The target is a DUF4258 domain-containing protein from Caldicellulosiruptor.

Target sequence: MNIRITWHAIKRYKERIEKCSDDEAANSIMKIVFLGEIIAQKKKGAYIEKLIRKNDAVIVAYEYECNNVIVVSVLRAEYEGWWKKQASS

Starting minibinder sequence: DIEFNAAQIFLFLADIIAEAAGNPKYRDRLIKKVFDLLERLIKENPGSKEAKQLYKAYKRIEKYTKNKDYDKIYKELFLVAELVIRIQREKNQ

Predicted structure:
Amino acid sequence: MNIRITWHAIKRYKERIEKCSDDEAANSIMKIVFLGEIIAQKKKGAYIEKLIRKNDAVIVAYEYECNNVIVVSVLRAEYEGWWKKQASS
Amino acid sequence: DIEFNAAQIFLFLADIIAEAAGNPKYRDRLIKKVFDLLERLIKENPGSKEAKQLYKAYKRIEKYTKNKDYDKIYKELFLVAELVIRIQREKNQ
Repeated sequence: MNIRITWHAIKRYKERIEKCSDDEAANSIMKIVFLGEIIAQKKKGAYIEKLIRKNDAVIVAYEYECNNVIVVSVLRAEYEGWWKKQASS
Repeated sequence: DIEFNAAQIFLFLADIIAEAAGNPKYRDRLIKKVFDLLERLIKENPGSKEAKQLYKAYKRIEKYTKNKDYDKIYKELFLVAELVIRIQREKNQ
């Protein structure tokens, strides 16, 4: 079981959500993984793509083999309506 | 990339249990994740002495959850992290 936060997701968090250190961004993303609400999900081959929201941030996470997670990006929650439409299509 | 292995995940969960305890939605979500992760660890390590200890921790956390004893859940998550470290050490040999 493993959670991997890509450098891309770290960079997006710092650019889009709040200016902070890499470690602070990773910690905040981890809080979204465990405390956030799943607002959309879709099967994509061997993994499930999940959009998870906490406060102003939405992460894009890929889950595979039960409890292995890769966080690939971060979006501002104000785009939630657009992302939910794209994810359900 | 920044990675969190299973032991680091349980230490992280211990750190945020107090934040989650004050919010029923976060608390319920966090506790469900703890049980899901424990069940997975036990199933992946059949017959090990660590899996037996993880099962006992699972049952204690079940009891503490019913009693809303989050301080004891916090302590159990540190024990779980230690057990996970032992499992990882044995697999690397």

All structures and binding outcomes here come from computational prediction, and none from measurement.

## Candidate 1: F4M

The edit F4M weakens predicted affinity for the target. In the binder's strand, F4 pairs its backbone with target I3 and rests against target A26 and M30. Methionine keeps the pairing and the M30 contact, but both it and binder I2 lose touch with A26. A flat, rigid ring may fill this space better than a flexible chain.

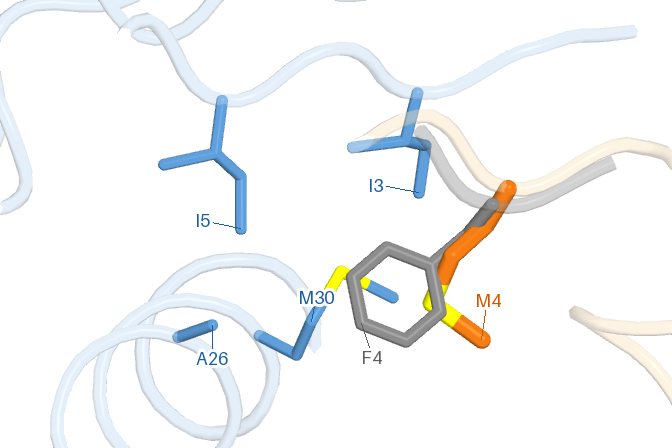
F4M beside target I3, I5, A26 and M30, with the old side chain in gray, the new one in orange and target residues in blue. Throughout, dashed lines are the polar contacts of just the one model drawn; the text goes by what most predictions agree on, which may be fewer bonds.

## Candidate 2: R29S

For this binder, R29S is predicted to hinder binding. From the binder's second helix, R29 hydrogen-bonds to the backbone of target L35 and G36. Serine only grazes target F34, and is probably too short to reach those backbone groups.

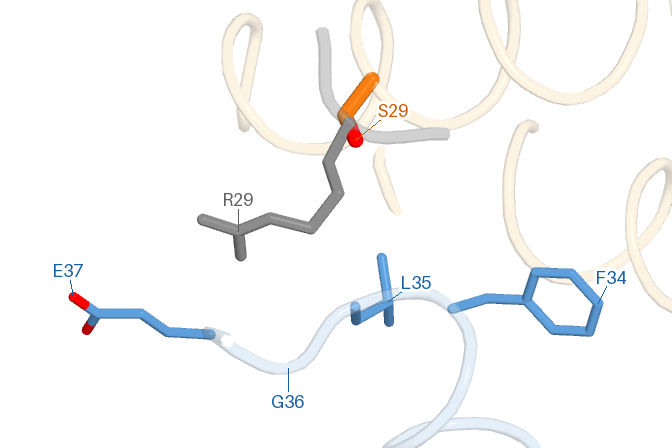
R29S with target F34, L35, G36 and E37.

## Candidate 3: N5M+R29L+L37Y

The N5M+R29L+L37Y variant seems, in the model, to bind far less strongly than the parent sequence. Before the edits, binder loop residue N5 brushes target M1 and N2, binder R29 bonds to the target backbone, and binder L37 lies against target M1 and N67. Leucine cannot make arginine's side-chain hydrogen bonds, but the variant cannot be placed reliably on the target, and no single edit can be blamed.

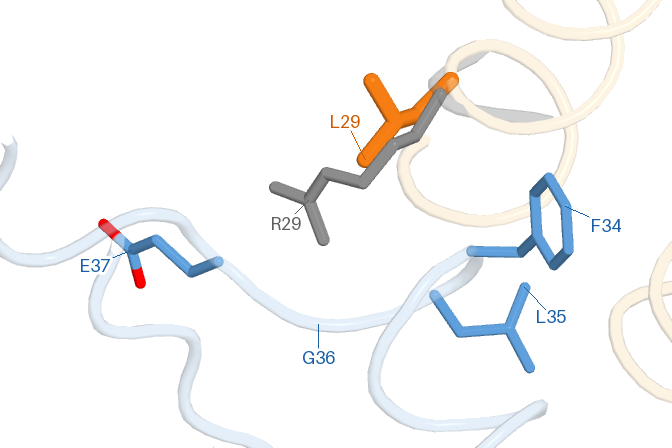
R29L near target F34, L35, G36 and E37, with the variant overlaid on the parent's pose.

## Candidate 4: I9A

I9A is expected to weaken binding greatly. I9, in the binder's first helix, nestles among target M1, N2, I3 and F34. With alanine, no dependable bound arrangement emerges. The likely reason is that a lone methyl group leaves this largely hydrophobic site underfilled.

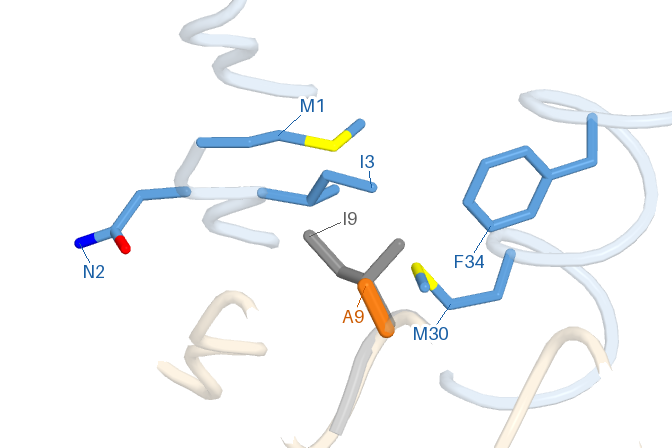
I9A among target M1, N2, I3, M30 and F34.

## Candidate 5: E3V+F12L+A20I

Together, E3V+F12L+A20I lower predicted affinity. Valine in the binder's strand keeps the contact with target R4 and adds target N2, but removes a negative charge beside the arginine. In the first helix, leucine retains F12's contacts with target M30 and F34 while losing K31, and isoleucine at the previously unengaged position 20 just reaches target L35. The lost ring or the lost charge could matter, but their effects are not separated.

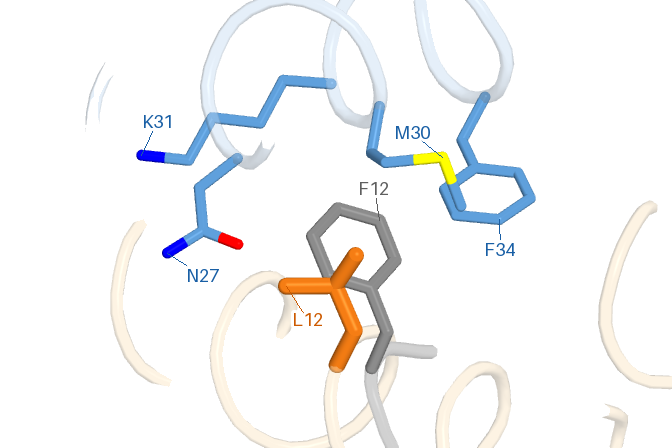
F12L with target N27, M30, K31 and F34.

## Candidate 6: I2E+E3Q+R29A

In this binder, I2E+E3Q+R29A severely hinders modelled binding. Binder I2 normally pairs with the backbone of target I5 and touches target I10 and A26, while binder E3 meets target R4. The variant's placement is too uncertain to give new contacts. Putting a charge on a nonpolar patch and removing binder R29's hydrogen bonds are both plausible costs.

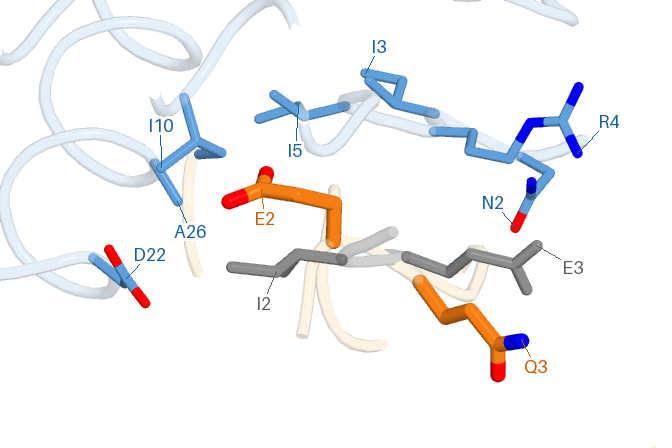
I2E+E3Q near target R4, I5, I10 and A26, with the variant overlaid on the parent's pose.

## Candidate 7: I9E

The I9E variant is predicted to bind much less strongly than the parent sequence, and yields no trustworthy complex. Taking isoleucine's place against target M1, I3 and F34 would probably strip water from glutamate's carboxylate, a cost that nonpolar side chains cannot repay.

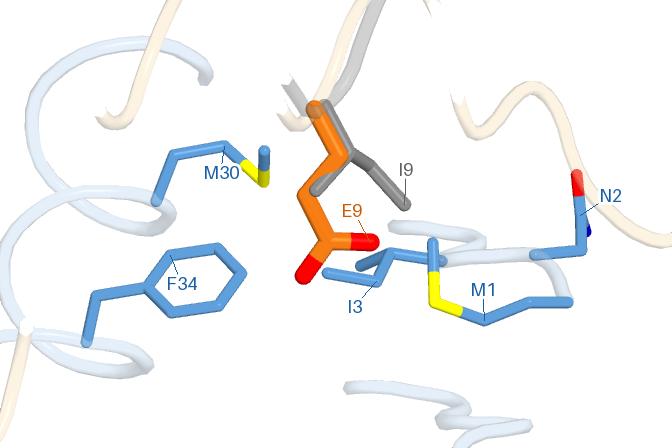
I9E among target M1, N2, I3, M30 and F34, with the variant overlaid on the parent's pose.

## Candidate 8: F4Y

The expectation is that F4Y leaves binding about unchanged. Tyrosine preserves the pairing with target I3 and the contact with target M30, but loses A26. Methionine loses that contact too and fares worse, which suggests that the aromatic ring matters more than touching A26. The starting design remains the parent sequence.

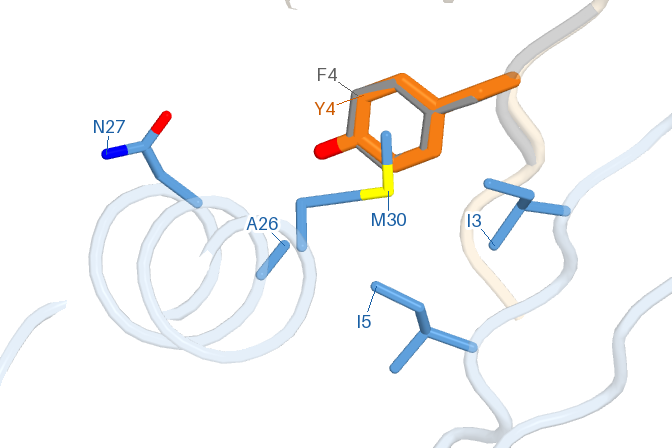
F4Y with target I3, I5, A26, N27 and M30.

## Candidate 9: R40S

R40S improves predicted affinity for the target. In the binder's second helix, R40 hydrogen-bonds to the backbone of target E65, whereas serine bonds to target loop residue N67. A short polar side chain may suit this loop because it gives up less freedom on bonding. Although binder R29 loses its bond to target G36, the variant becomes the parent sequence.

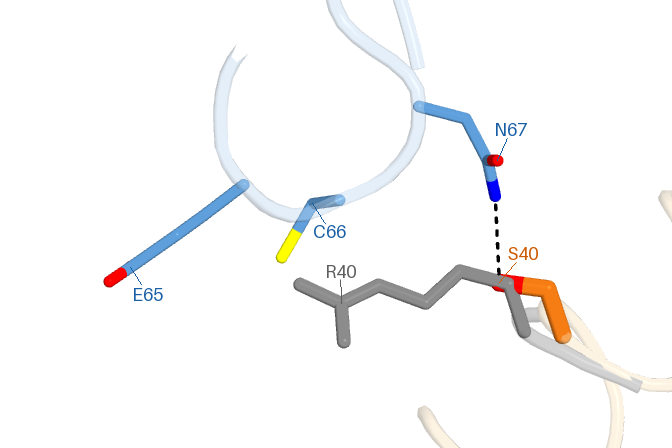
R40S beside target E65, C66 and N67.

## Candidate 10: L37P

For this binder, L37P is computed to hinder binding. Binder L37 touches target M1 and N67, and proline keeps only M1. Proline also lacks a backbone amide hydrogen, so it may disturb the second helix as well as cover less of the target.

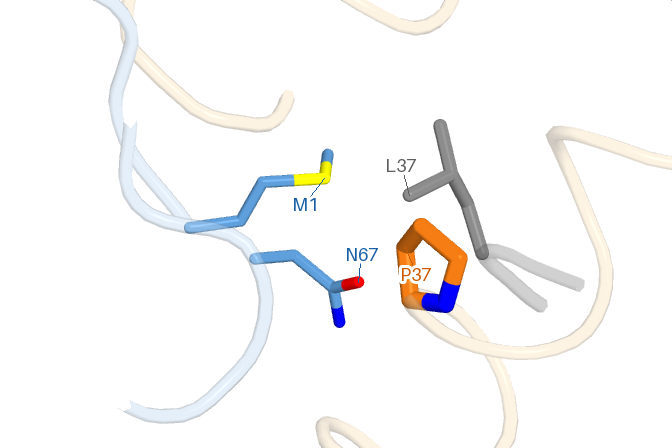
L37P with target M1 and N67.

## Candidate 11: E19N+Y26F+L37Y

The E19N+Y26F+L37Y variant appears, by prediction, to bind about as strongly as the parent sequence. Asparagine gives up binder E19's salt bridge to target K31, while phenylalanine maintains the contact with target L35. Binder Y37 keeps target M1 and N67 and adds F34, which binder I9 no longer touches. Gains and losses may cancel, or each may be small. These edits are not carried forward.

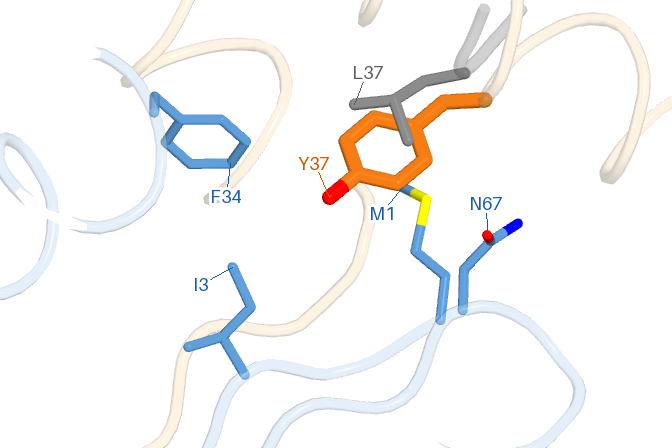
L37Y with target M1, I3, F34 and N67.

## Candidate 12: F4Y+L13M+D36K

F4Y+L13M+D36K is expected to strengthen binding. Binder Y4 retains target I3 and M30, exchanges A26 for I5, and adds a backbone hydrogen bond to target N2. In the first helix, M13 meets target F34 as leucine does in the parent. In the second, K36 lightly touches target N67, where aspartate has no steady contact.

Elsewhere, binder I16 gains target L35 and binder R29 settles against target G36 and E37, while binder I2 and L30 lose target A26 and L35, respectively. F4Y alone is neutral in the starting design, so the benefit cannot be assigned to it. All three edits join R40S in the parent sequence.

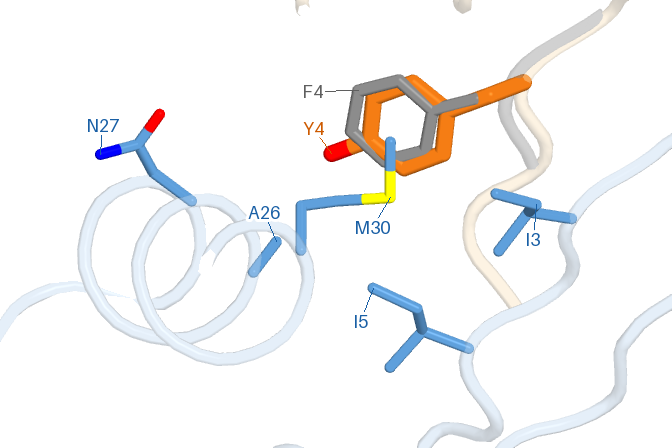
F4Y beside target I3, I5, A26, N27 and M30.

## Candidate 13: E3N+Y26E+A81G

E3N+Y26E+A81G sharply reduces predicted affinity. Binder position 3 still touches target R4, though without its charge. In the second helix, Y26 lies against target L35 and K54, but glutamate keeps only L35, and the contacts just gained by binder I16 and R29 disappear. Position 81, in the fourth helix, has no steady target contact either way, although glycine could loosen the fold. Any of the three edits may contribute.

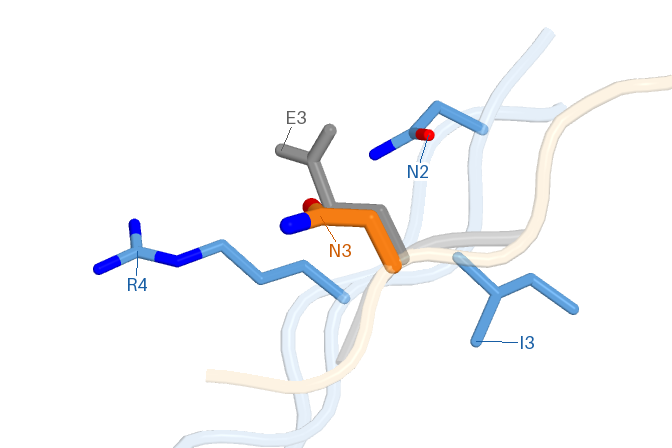
E3N with target N2, I3 and R4.

## Candidate 14: D1N+E3Q+Y4I

Here, D1N+E3Q+Y4I greatly hinders modelled binding. Binder D1 forms a salt bridge with target R4 and a hydrogen bond to the backbone of target W7, whereas asparagine only skims that stretch. Binder Q3 still meets R4, and binder I4 keeps the strand pairing but loses the bond to target N2. Removing both negative charges near R4 is a plausible cause, as is losing the aromatic ring.

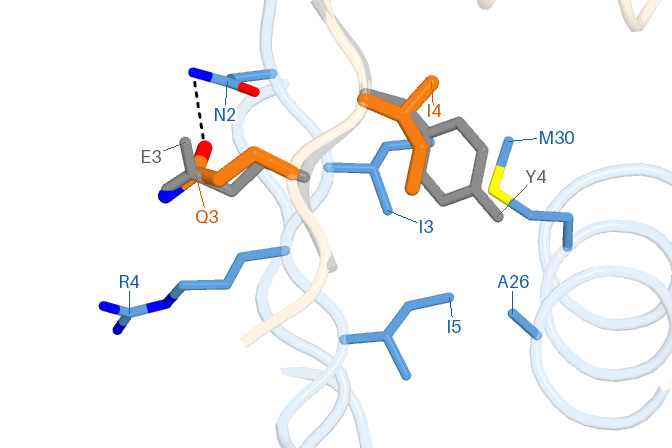
E3Q+Y4I with target N2, I3, R4, I5 and M30.

## Candidate 15: I9H

The I9H variant is computed to bind far less strongly than the parent sequence, and its position on the target is unresolved. Histidine's polar ring is probably a poor substitute for isoleucine among target M1, N2, I3 and F34. Taken with alanine and glutamate, it suggests that this site needs both hydrophobicity and the appropriate shape.

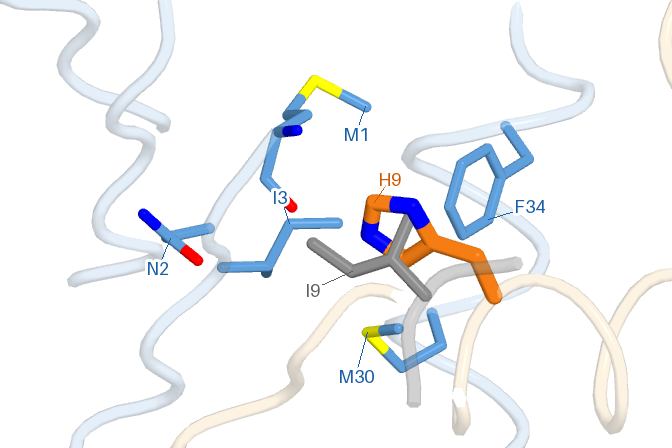
I9H among target M1, N2, I3, M30 and F34.

## Candidate 16: L41I

The prediction is that L41I weakens binding. L41, in the binder's second helix, touches target M1, but isoleucine makes no lasting contact. Binder A6 also loses M1, binder Y4 its bond to target N2, and binder L30 its contact with target F34. Moving the side-chain branch closer to the backbone may be enough to shift the surrounding packing.

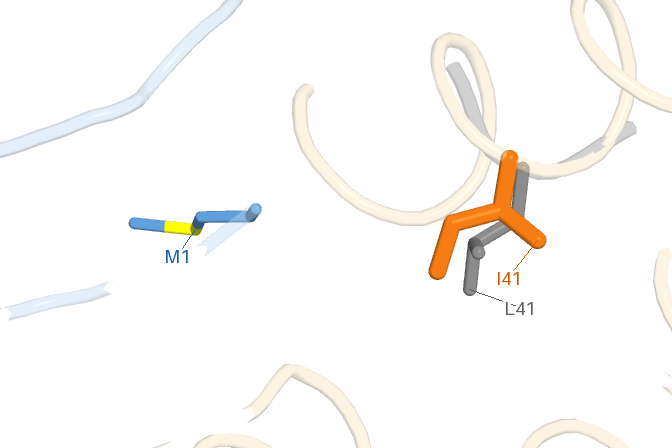
L41I beside target M1.

## What the target favors

The best design is candidate 12, which carries F4Y+L13M+D36K+R40S. Its interface is modelled with confidence, and it is predicted to bind more strongly than the starting design.

Final sequence: DIEYNAAQIFLFMADIIAEAAGNPKYRDRLIKKVFKLLESLIKENPGSKEAKQLYKAYKRIEKYTKNKDYDKIYKELFLVAELVIRIQREKNQ

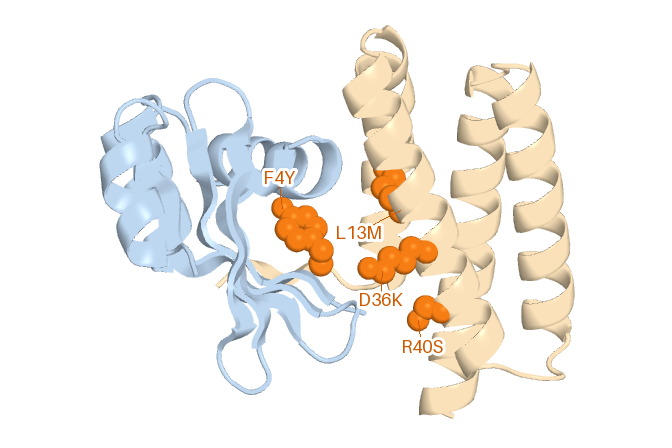
The final complex, with the target in pale blue, the binder in pale orange and side chains that differ from the start as orange spheres.

The predictions favor a binder strand that pairs with target I3 and I5, with a nonpolar residue at position 2 and an aromatic ring at 4. Acidic residues at binder positions 1 and 3, near target R4, also appear useful, although the evidence for positions 1 to 3 comes only from combined edits.

On the helices, the clearest preference is for isoleucine at binder position 9. Around it, hydrophobic side chains at 12, 13, 16 and 30 and an aromatic one at 26 cover target M30, K31, F34 and L35, while leucines at 37 and 41 meet target M1. The favored polar contacts are arginine at 29, reaching the backbone of target L35, and serine at 40, bonding to target N67.

The predictions argue against a tiny, polar or charged residue at binder position 9, removing the ring at 4, shortening the side chain at 29, and placing proline at 37 or isoleucine at 41.